User: How does a small helical binder grip a surface where greasy side chains lie among charged groups and exposed loop backbone, all of which must shed water to make contact? My target is a GrpB-like predicted nucleotidyltransferase (UPF0157 family) from Pseudomonadota.

Target: MNDEAHEKSLGLRDGTLRLMPYRPEWPELYQQEAARIERSVPSDLDIQIHHIGSTSVEGLAAKPILDIALVAKKEDEPRVADALEALGYADRGERSGRHFIREEGMGVRTHNLHLYAPNDDRMIKQIAFRDILRRNPQARDEYMSIKISLLGGARQDYAPGKTDFITALLSA

Starting binder: MENFTAEDILDFELPEFSSDLSEELPPALQEEIREVRNQSPVEALYSYFELVEKYNLSDYQASALMFKIAKGR

The predicted pose of the binder on its target:
């Protein structure tokens, strides 16, 4: 992107990794996208949409990519997928649910969307972790420190001590 | 004992990325990197944000800087 994109709150080039300070625009951008999705999905389908991941936690540094959980009955998945593709999402197959991405231009990721069946444990876990960090600024700051450490050793990354923190929070 | 694992959270939050990015950073950054590496992780992150802005780094350069600052933590 050019200098004008410096002010943009979303967009990360494929193959790179950077964090941004929390942007107050992220909840509004989420709400706009959620509304866009709801308008595109056939009105006879029951869906739920959630803002998840680090951009959903005030004050938490994050990649400039919105993470969205979309919940629909398994039998409705093909019609939901068609609606998402009509909005410009590309299907990337199974990765924590059925994974869709949206890009701005070539190779600049702005949205990750995960389509889950109801009561999928992975979705429940994401929402619970979000809610814990939203309520607990100390845990949020500690998580941010852990993220930085993982970025420094990304190919060596899942040291047991680092995962113990997340496991303890989810069990509390 | 459900399928709640920290790895599920971490894989979600840490996307696939390449550590083979070889980007030249402005020479003035080398001195600042040295100082930032001595800071606590959170202080280093905020310094990182300032440096990305100060030098108007591209995503590739910002990624390279992140790895240099995070290395060994």
């Amino acid at each position: 992107m050019n200098d004008e994109a410096h002010e943009k709150s979303l967009g990360l080039r494929d193959g790179t990794l950077r964090l941004m300070p929390y942007r107050p625009e992220w909840p509004e951008l989420y709400q706009q996208e959620a509304a866009r999705i709801e308008r595109s999905v056939p009105s006879d389908l029951d869906i739920q949409i959630h803002h998840i991941g680090s951009t959903s936690v005030e004050g938490l540094a994050a990649k400039p990519i919105l993470d969205i959980a979309l919940v629909a009955k398994k039998e409705d998945e093909p019609r939901v997928a068609d609606a998402l593709e009509a909005l410009g999402y590309a299907d990337r197959g199974e990765r924590s649910g059925r994974h869709f991405i949206r890009e701005e231009g070539m190779g600049v990721r702005t949205h990750n969307l995960h389509l889950y069946a109801p009561n999928d444990d992975r979705m429940i876990k994401q929402i619970a972790f979000r809610d814990i960090l939203r309520r607990n600024p100390q845990a949020r700051d500690e998580y941010m420190s852990i993220k930085i450490s993982l970025l420094g050793g990304a190919r060596q990354d899942y040291a047991p001590g680092k995962t113990d923190f997340i496991t303890a929070l989810l069990s509390a | 004992m459900e399928n709640f694992t920290a790895e599920d959270i971490l894989d979600f939050e840490l996307p696939e990325f390449s550590s083979d990015l070889s980007e030249e950073l402005p020479p003035a950054l080398q001195e600042e990197i040295r100082e930032v590496r001595n800071q606590s992780p959170v202080e280093a992150l905020y310094s990182y944000f300032e440096l990305v802005e100060k030098y108007n780094l591209s995503d590739y350069q910002a990624s390279a800087l992140m790895f240099k600052i995070a290395k060994g933590r």

Reply: It has to cover nonpolar surface while giving buried polar groups new partners. Every structure and binding verdict here is computed, and none is measured.

User: The first round combines p.Leu10Met, p.Leu14Lys, p.Phe49Asn and p.Ala62Ser. On the target, Leu10 meets Leu150, Tyr158 and Ile166; Leu14 meets Leu150; Phe49 covers Leu19, Met20, Pro21 and Ala61; and Ala62 meets Arg18. Is the set favourable?

Reply: It looks neutral in the prediction, so the starting design stays. The binder repositions, with Met10, Lys14 and Ser62 making little or no contact. Asn49 hydrogen-bonds to the target's Arg18 and Leu19 backbone, perhaps offsetting lost nonpolar contact.

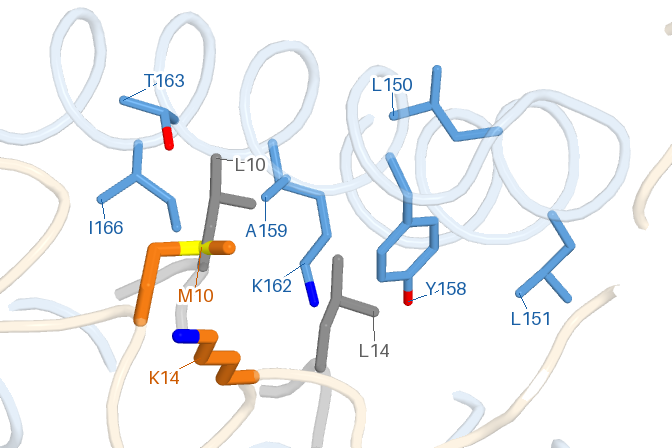
Changes p.Leu10Met and p.Leu14Lys near Leu150, Tyr158 and Ile166, with old side chains gray, new ones orange and target residues blue. Each close-up shows one of several predicted models, with close polar atoms joined by dashes; the text follows the consensus of the predictions, so the two can differ.

User: Binder Pro41 rests against the target's helical Ser145 and Ile148. With p.Pro41Asn, does the binder hold the target better or worse?

Reply: Better, as predicted, and it joins the running best. Asn41 keeps those contacts and hydrogen-bonds to target Ser145 and Ser149. Its amide probably satisfies serine hydroxyls that proline cannot.

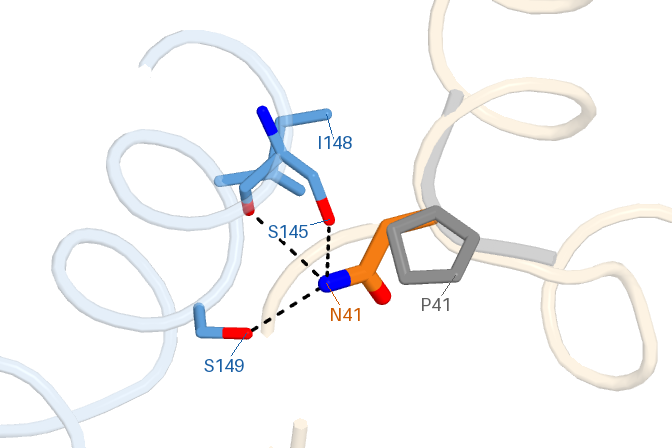
Change p.Pro41Asn beside target Ser145, Ile148 and Ser149.

User: The binder's last residue, Arg73, grazes target Ile148 and Ser149. Would ordering p.Arg73Ser give me a better binder?

Reply: No, a worse one is predicted, so Arg73 stays. Serine only brushes target Gly152 and Ala154. Some contacts fade elsewhere, but such faint local ones do not explain the result.

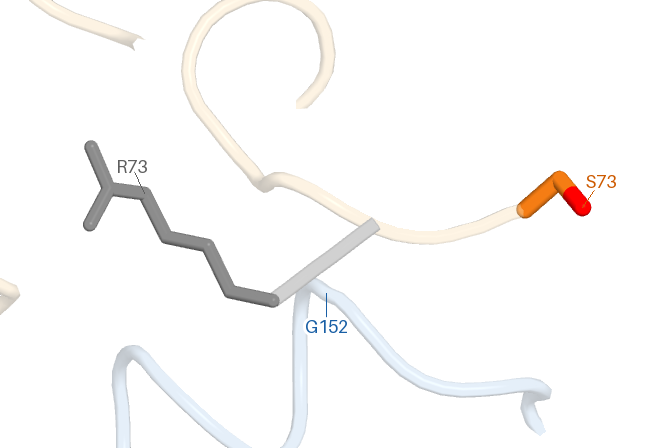
Change p.Arg73Ser near target Gly152, with the old binder overlaid on the new pose.

User: Phe67, in the binder's last helix, lightly touches target Leu17 and Leu151. Would p.Phe67Tyr compromise the hold?

Reply: Unlikely; the modelled hold stays about the same, and Phe67 remains. Tyrosine just skims target Leu151, and its hydroxyl apparently finds no partner.

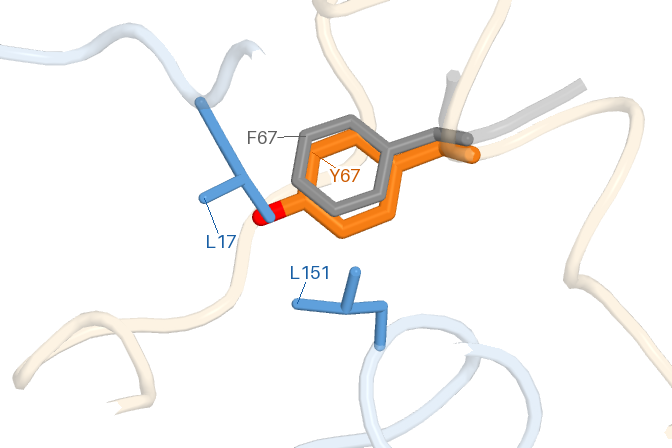
Change p.Phe67Tyr near target Leu17 and Leu151.

User: Leu45, in the binder's fourth helix, sits against target Leu19, Met144 and Ile148. Does p.Leu45Ala damage the interface?

Reply: Yes, predicted binding suffers, so leucine stays. Alanine still meets target Met144 and Ile148 but misses Leu19. A methyl group probably fills this greasy patch too poorly.

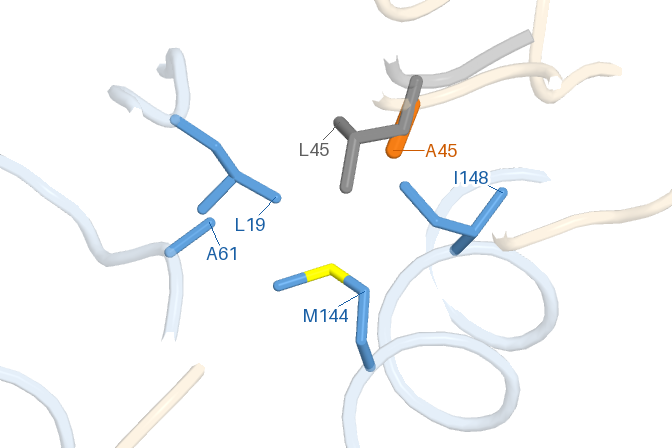
Change p.Leu45Ala among target Leu19, Met144 and Ile148.

User: Next come p.Ala6Pro, p.Leu10Tyr, p.Phe12Lys and p.Met66Leu. On the target, Ala6 meets Thr163 and Ile166; Leu10 meets Leu150, Tyr158 and Ile166; Phe12 meets Ile52, Asp67, His114 and Gln126; and Met66 meets Leu19 and Leu151. Favourable or unfavourable?

Reply: Favourable in the model, and all four carry forward. The binder settles differently, its first helix taking new partners. Pro6 meets target His114 and Gln126. Tyr10 lies against target Leu12, Lys63, Ile65 and Arg109 and hydrogen-bonds to the Arg13 and Thr16 backbone. Lys12 touches target Ala159 and bonds through its backbone to Arg155, while Leu66 adds target Leu17. The new seating may suit the site better, but no single change can take the credit.

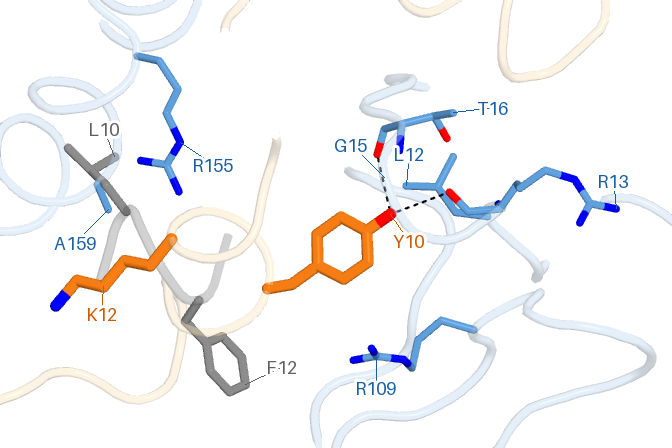
Changes p.Leu10Tyr and p.Phe12Lys near target Arg13, Thr16, Arg109 and Arg155, with the old binder overlaid on the new pose.

User: Asp20, in the binder's second helix, has no lasting target contact. Is binding better or worse with p.Asp20Tyr?

Reply: Far better, by prediction, and it enters the running best. Tyr20 leans on target Thr16 and hydrogen-bonds to the Gly15 backbone, while binder Phe17 regains contact with target Leu17. Tyrosine probably supplies the reach and hydrogen-bond donor that aspartate lacks.

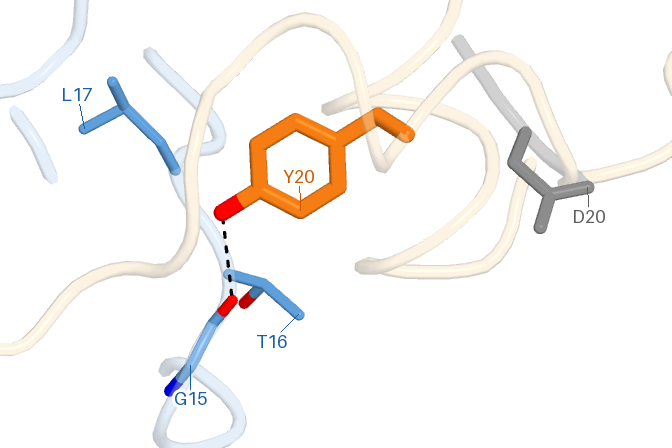
Change p.Asp20Tyr beside target Gly15, Thr16 and Leu17.

User: Binder Phe49 covers target Leu19, Met20, Pro21 and Ala61. Would p.Phe49Ile be a better binder to order?

Reply: No, it is expected to be worse, and Phe49 stays. Isoleucine reaches only target Pro21. Though greasy, it seems too short to span the patch as the ring does.

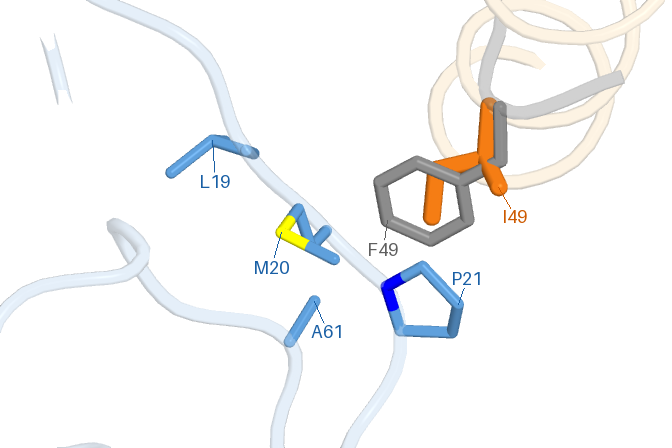
Change p.Phe49Ile against target Leu19, Met20, Pro21 and Ala61.

User: Binder Ile9 now lies against target Arg95 and His99. Would p.Ile9Arg loosen the hold?

Reply: Unlikely; the computed hold is similar, and Ile9 is kept. Arginine retains target His99, although contact with Arg95 goes, as does binder Glu13's salt bridge to it. Those Arg95 contacts may contribute little.

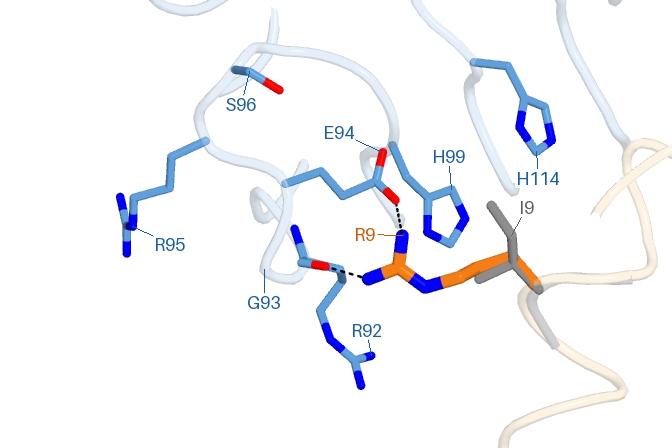
Change p.Ile9Arg near target Arg95 and His99.

User: Binder Tyr46 skims target Pro21, Gly59 and Met144. Does p.Tyr46Gln harm the interface?

Reply: No, predicted binding holds, with the running best unchanged. Glutamine makes no consistent contact, suggesting that this position is peripheral.

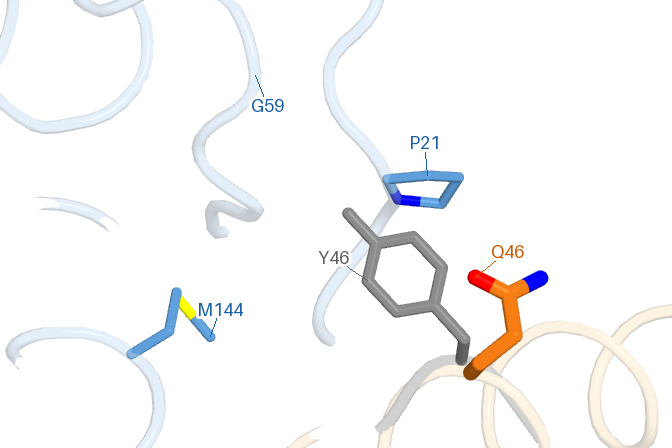
Change p.Tyr46Gln near target Pro21, Gly59 and Met144.

User: Is p.Tyr46Phe, at that same lightly touching tyrosine, favourable or unfavourable?

Reply: Neither; it is modelled as neutral, so Tyr46 remains. Phenylalanine also fails to engage the target. Neither hydroxyl nor ring seems necessary here.

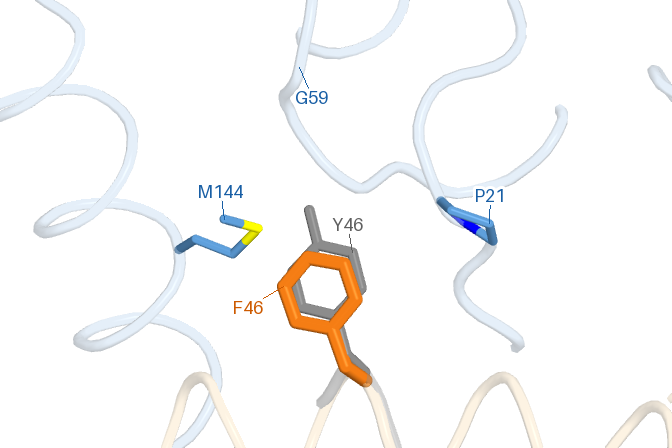
Change p.Tyr46Phe near target Pro21, Gly59 and Met144.

User: Now take p.Tyr10Glu, p.Glu13Asn, p.Asn41Arg and p.Tyr46Phe together. Tyr10 bonds to the target's Arg13 and Thr16 backbone, Glu13 pairs with target Arg95, Asn41 bonds to target Ser145 and Ser149, and Tyr46 hardly touches. Better or worse?

Reply: Far worse in the prediction, and none is kept. Glu10 trades the ring's contacts for a salt bridge to target Arg109, Asn13 only grazes Arg95, and Arg41 keeps Ser149 but loses Ser145. Phe46, again without contact, is neutral alone. I suspect losing Tyr10 matters, but this round cannot isolate it.

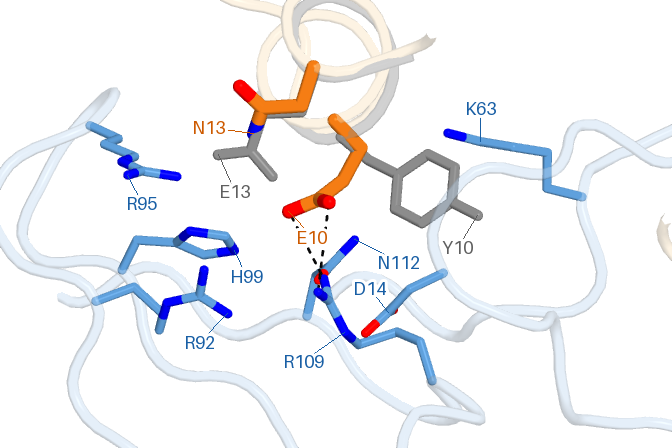
Changes p.Tyr10Glu and p.Glu13Asn near target Lys63, Arg95 and Arg109.

User: Back to binder Phe49, over target Leu19, Met20, Pro21 and Ala61. Would ordering p.Phe49Tyr improve on what I have?

Reply: No, the model gives a worse binder, so Phe49 remains. Tyrosine keeps target Met20 and Pro21 but loses Leu19 and Ala61. Its hydroxyl may displace the ring without earning a compensating hydrogen bond.

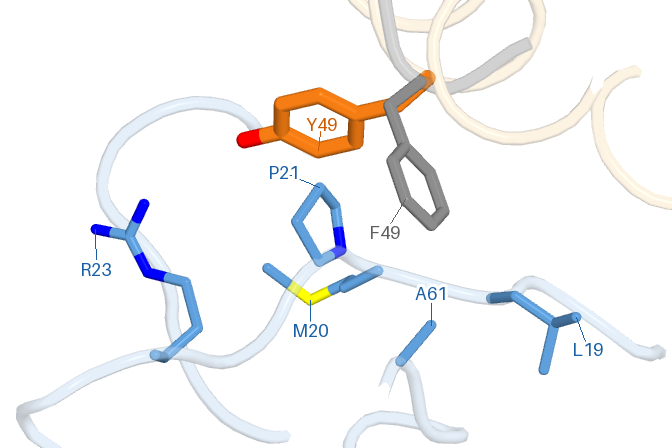
Change p.Phe49Tyr against target Leu19, Met20, Pro21 and Ala61.

User: Consider p.Asn3Ile, p.Phe17Glu, p.Phe49Pro and p.Phe67Gln. Asn3 has no regular partner. Phe17 nestles among target Leu17, Leu151, Ala154, Arg155 and Tyr158, Phe49 covers its usual patch, and Phe67 now meets target Gly152. Would these compromise the hold?

Reply: Yes, severely according to the prediction, and all are dropped. Ile3 gains target Lys125, Thr163, Ile166, Thr167 and Leu170. However, Glu17 and Gln67 make only glancing contact, and Pro49 keeps just target Pro21. Removing the rings together probably outweighs the gain, and proline may also strain its helix.

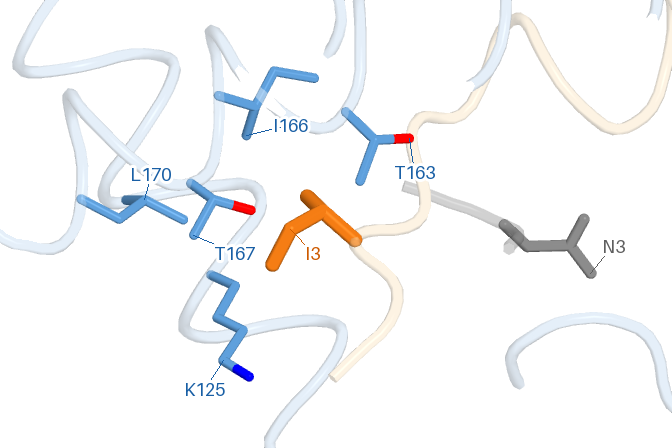
Change p.Asn3Ile near target Lys125, Ile166 and Leu170, with the old binder overlaid on the new pose.

User: Binder Lys12 touches target Ala159 and bonds through its backbone to Arg155. Does p.Lys12Met damage the interface?

Reply: Yes, binding is predicted to suffer, so lysine stays. Met12 keeps the backbone bond but loses target Ala159, and binder Leu14 and Phe17 each lose contact too. Lysine may help position this stretch, though the contacts reveal no role for its charge.

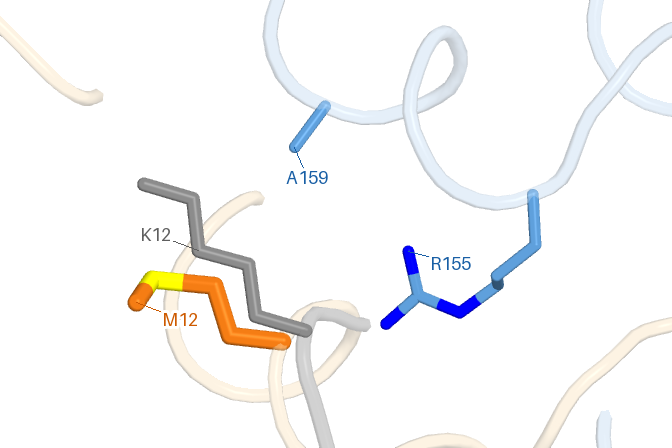
Change p.Lys12Met beside target Arg155 and Ala159.

User: Binder Pro6 now tucks against target Ile52, Gly53, Asp67 and Gln126. Is p.Pro6His favourable?

Reply: It is strongly unfavourable in the model, and Pro6 stays. Histidine leaves that spot and merely brushes target Ala159 and Thr163, while binder Tyr10 loses its bond to target Arg13. The larger polar ring probably fits poorly and unsettles the first helix.

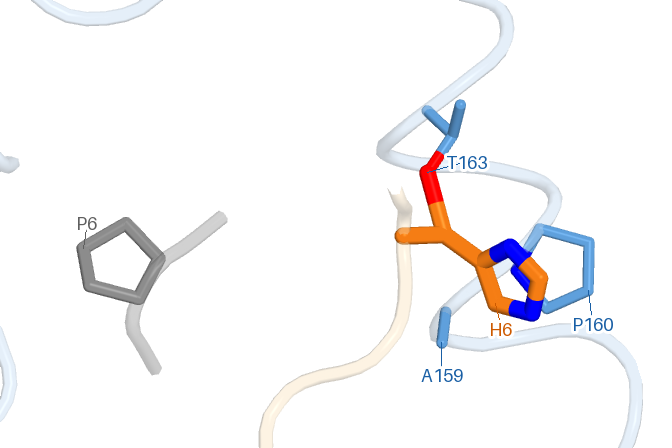
Change p.Pro6His near target Ala159, Pro160 and Thr163, with the old binder overlaid on the new pose.

User: Binder Val42 touches target Ser145. Compared with the running best, does p.Val42Trp leave the binder gripping more tightly or more loosely?

Reply: Neither; computed binding is about equal, and Val42 remains. Tryptophan lies against target Asp141 and Met144 and hydrogen-bonds to the Asp141 backbone. There is apparently room for it, but the contacts do not explain why it gains nothing.

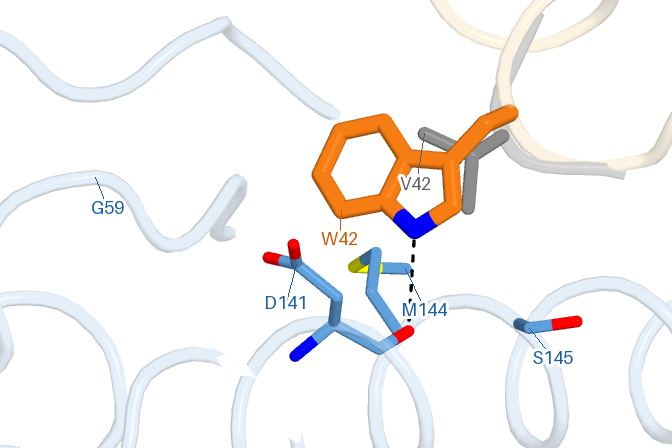
Change p.Val42Trp near target Asp141, Met144 and Ser145.

User: Binder Phe17 sits among target Leu17, Leu151, Ala154, Arg155 and Tyr158. Would p.Phe17Leu give me a better binder?

Reply: No, a worse one is expected, so Phe17 is retained. Leucine only grazes target Arg155. This pocket seems to need the breadth of a ring as well as nonpolar character.

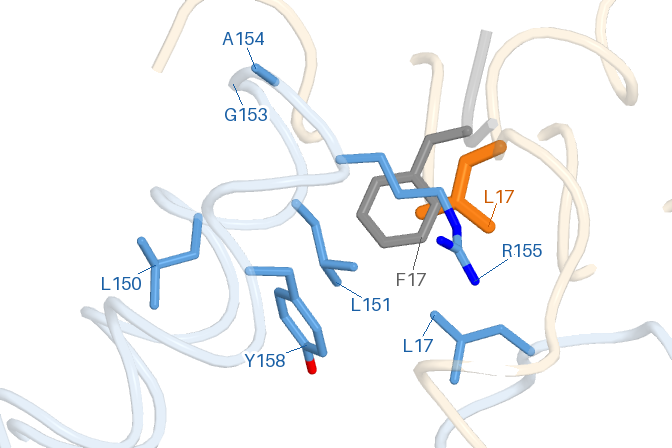
Change p.Phe17Leu among target Leu17, Leu151, Arg155 and Tyr158.

User: Which design comes out best, and what does this target want?

Reply: The best carries p.Ala6Pro, p.Leu10Tyr, p.Phe12Lys, p.Asp20Tyr, p.Pro41Asn and p.Met66Leu. It is predicted to bind far better than the start, with a confidently modelled interface.

Final binder: MENFTPEDIYDKELPEFSSYLSEELPPALQEEIREVRNQSNVEALYSYFELVEKYNLSDYQASALLFKIAKGR

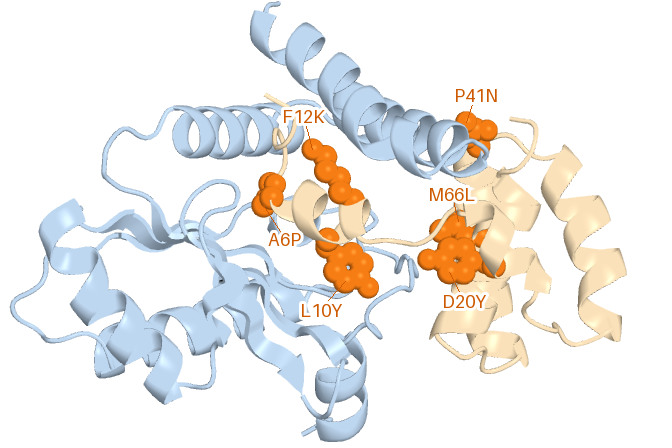
The whole final complex, with the target pale blue, the binder pale orange and side chains that differ from the start as orange spheres.

The predictions favor polar partners for the target's exposed backbone and serines: binder Tyr20 at Gly15, and Asn41 at Ser145 and Ser149. Binder Tyr10 also bonds to loop backbone, though it is never changed alone.

For the nonpolar patches, they favor binder Phe17 between target Leu17 and Tyr158, Phe49 across target Leu19 to Pro21, and Leu45 against target Met144 and Ile148. In the binder's first helix, they prefer compact Pro6 beside target Ile52 and Gly53, and Lys12 beside target Ala159.

Binder positions 9, 42 and 46 tolerate the replacements tried, and 67 accepts tyrosine. The predictions argue against histidine at 6, methionine at 12, leucine at 17, alanine at 45, isoleucine or tyrosine at 49, serine at 73, and stripping several interface rings at once.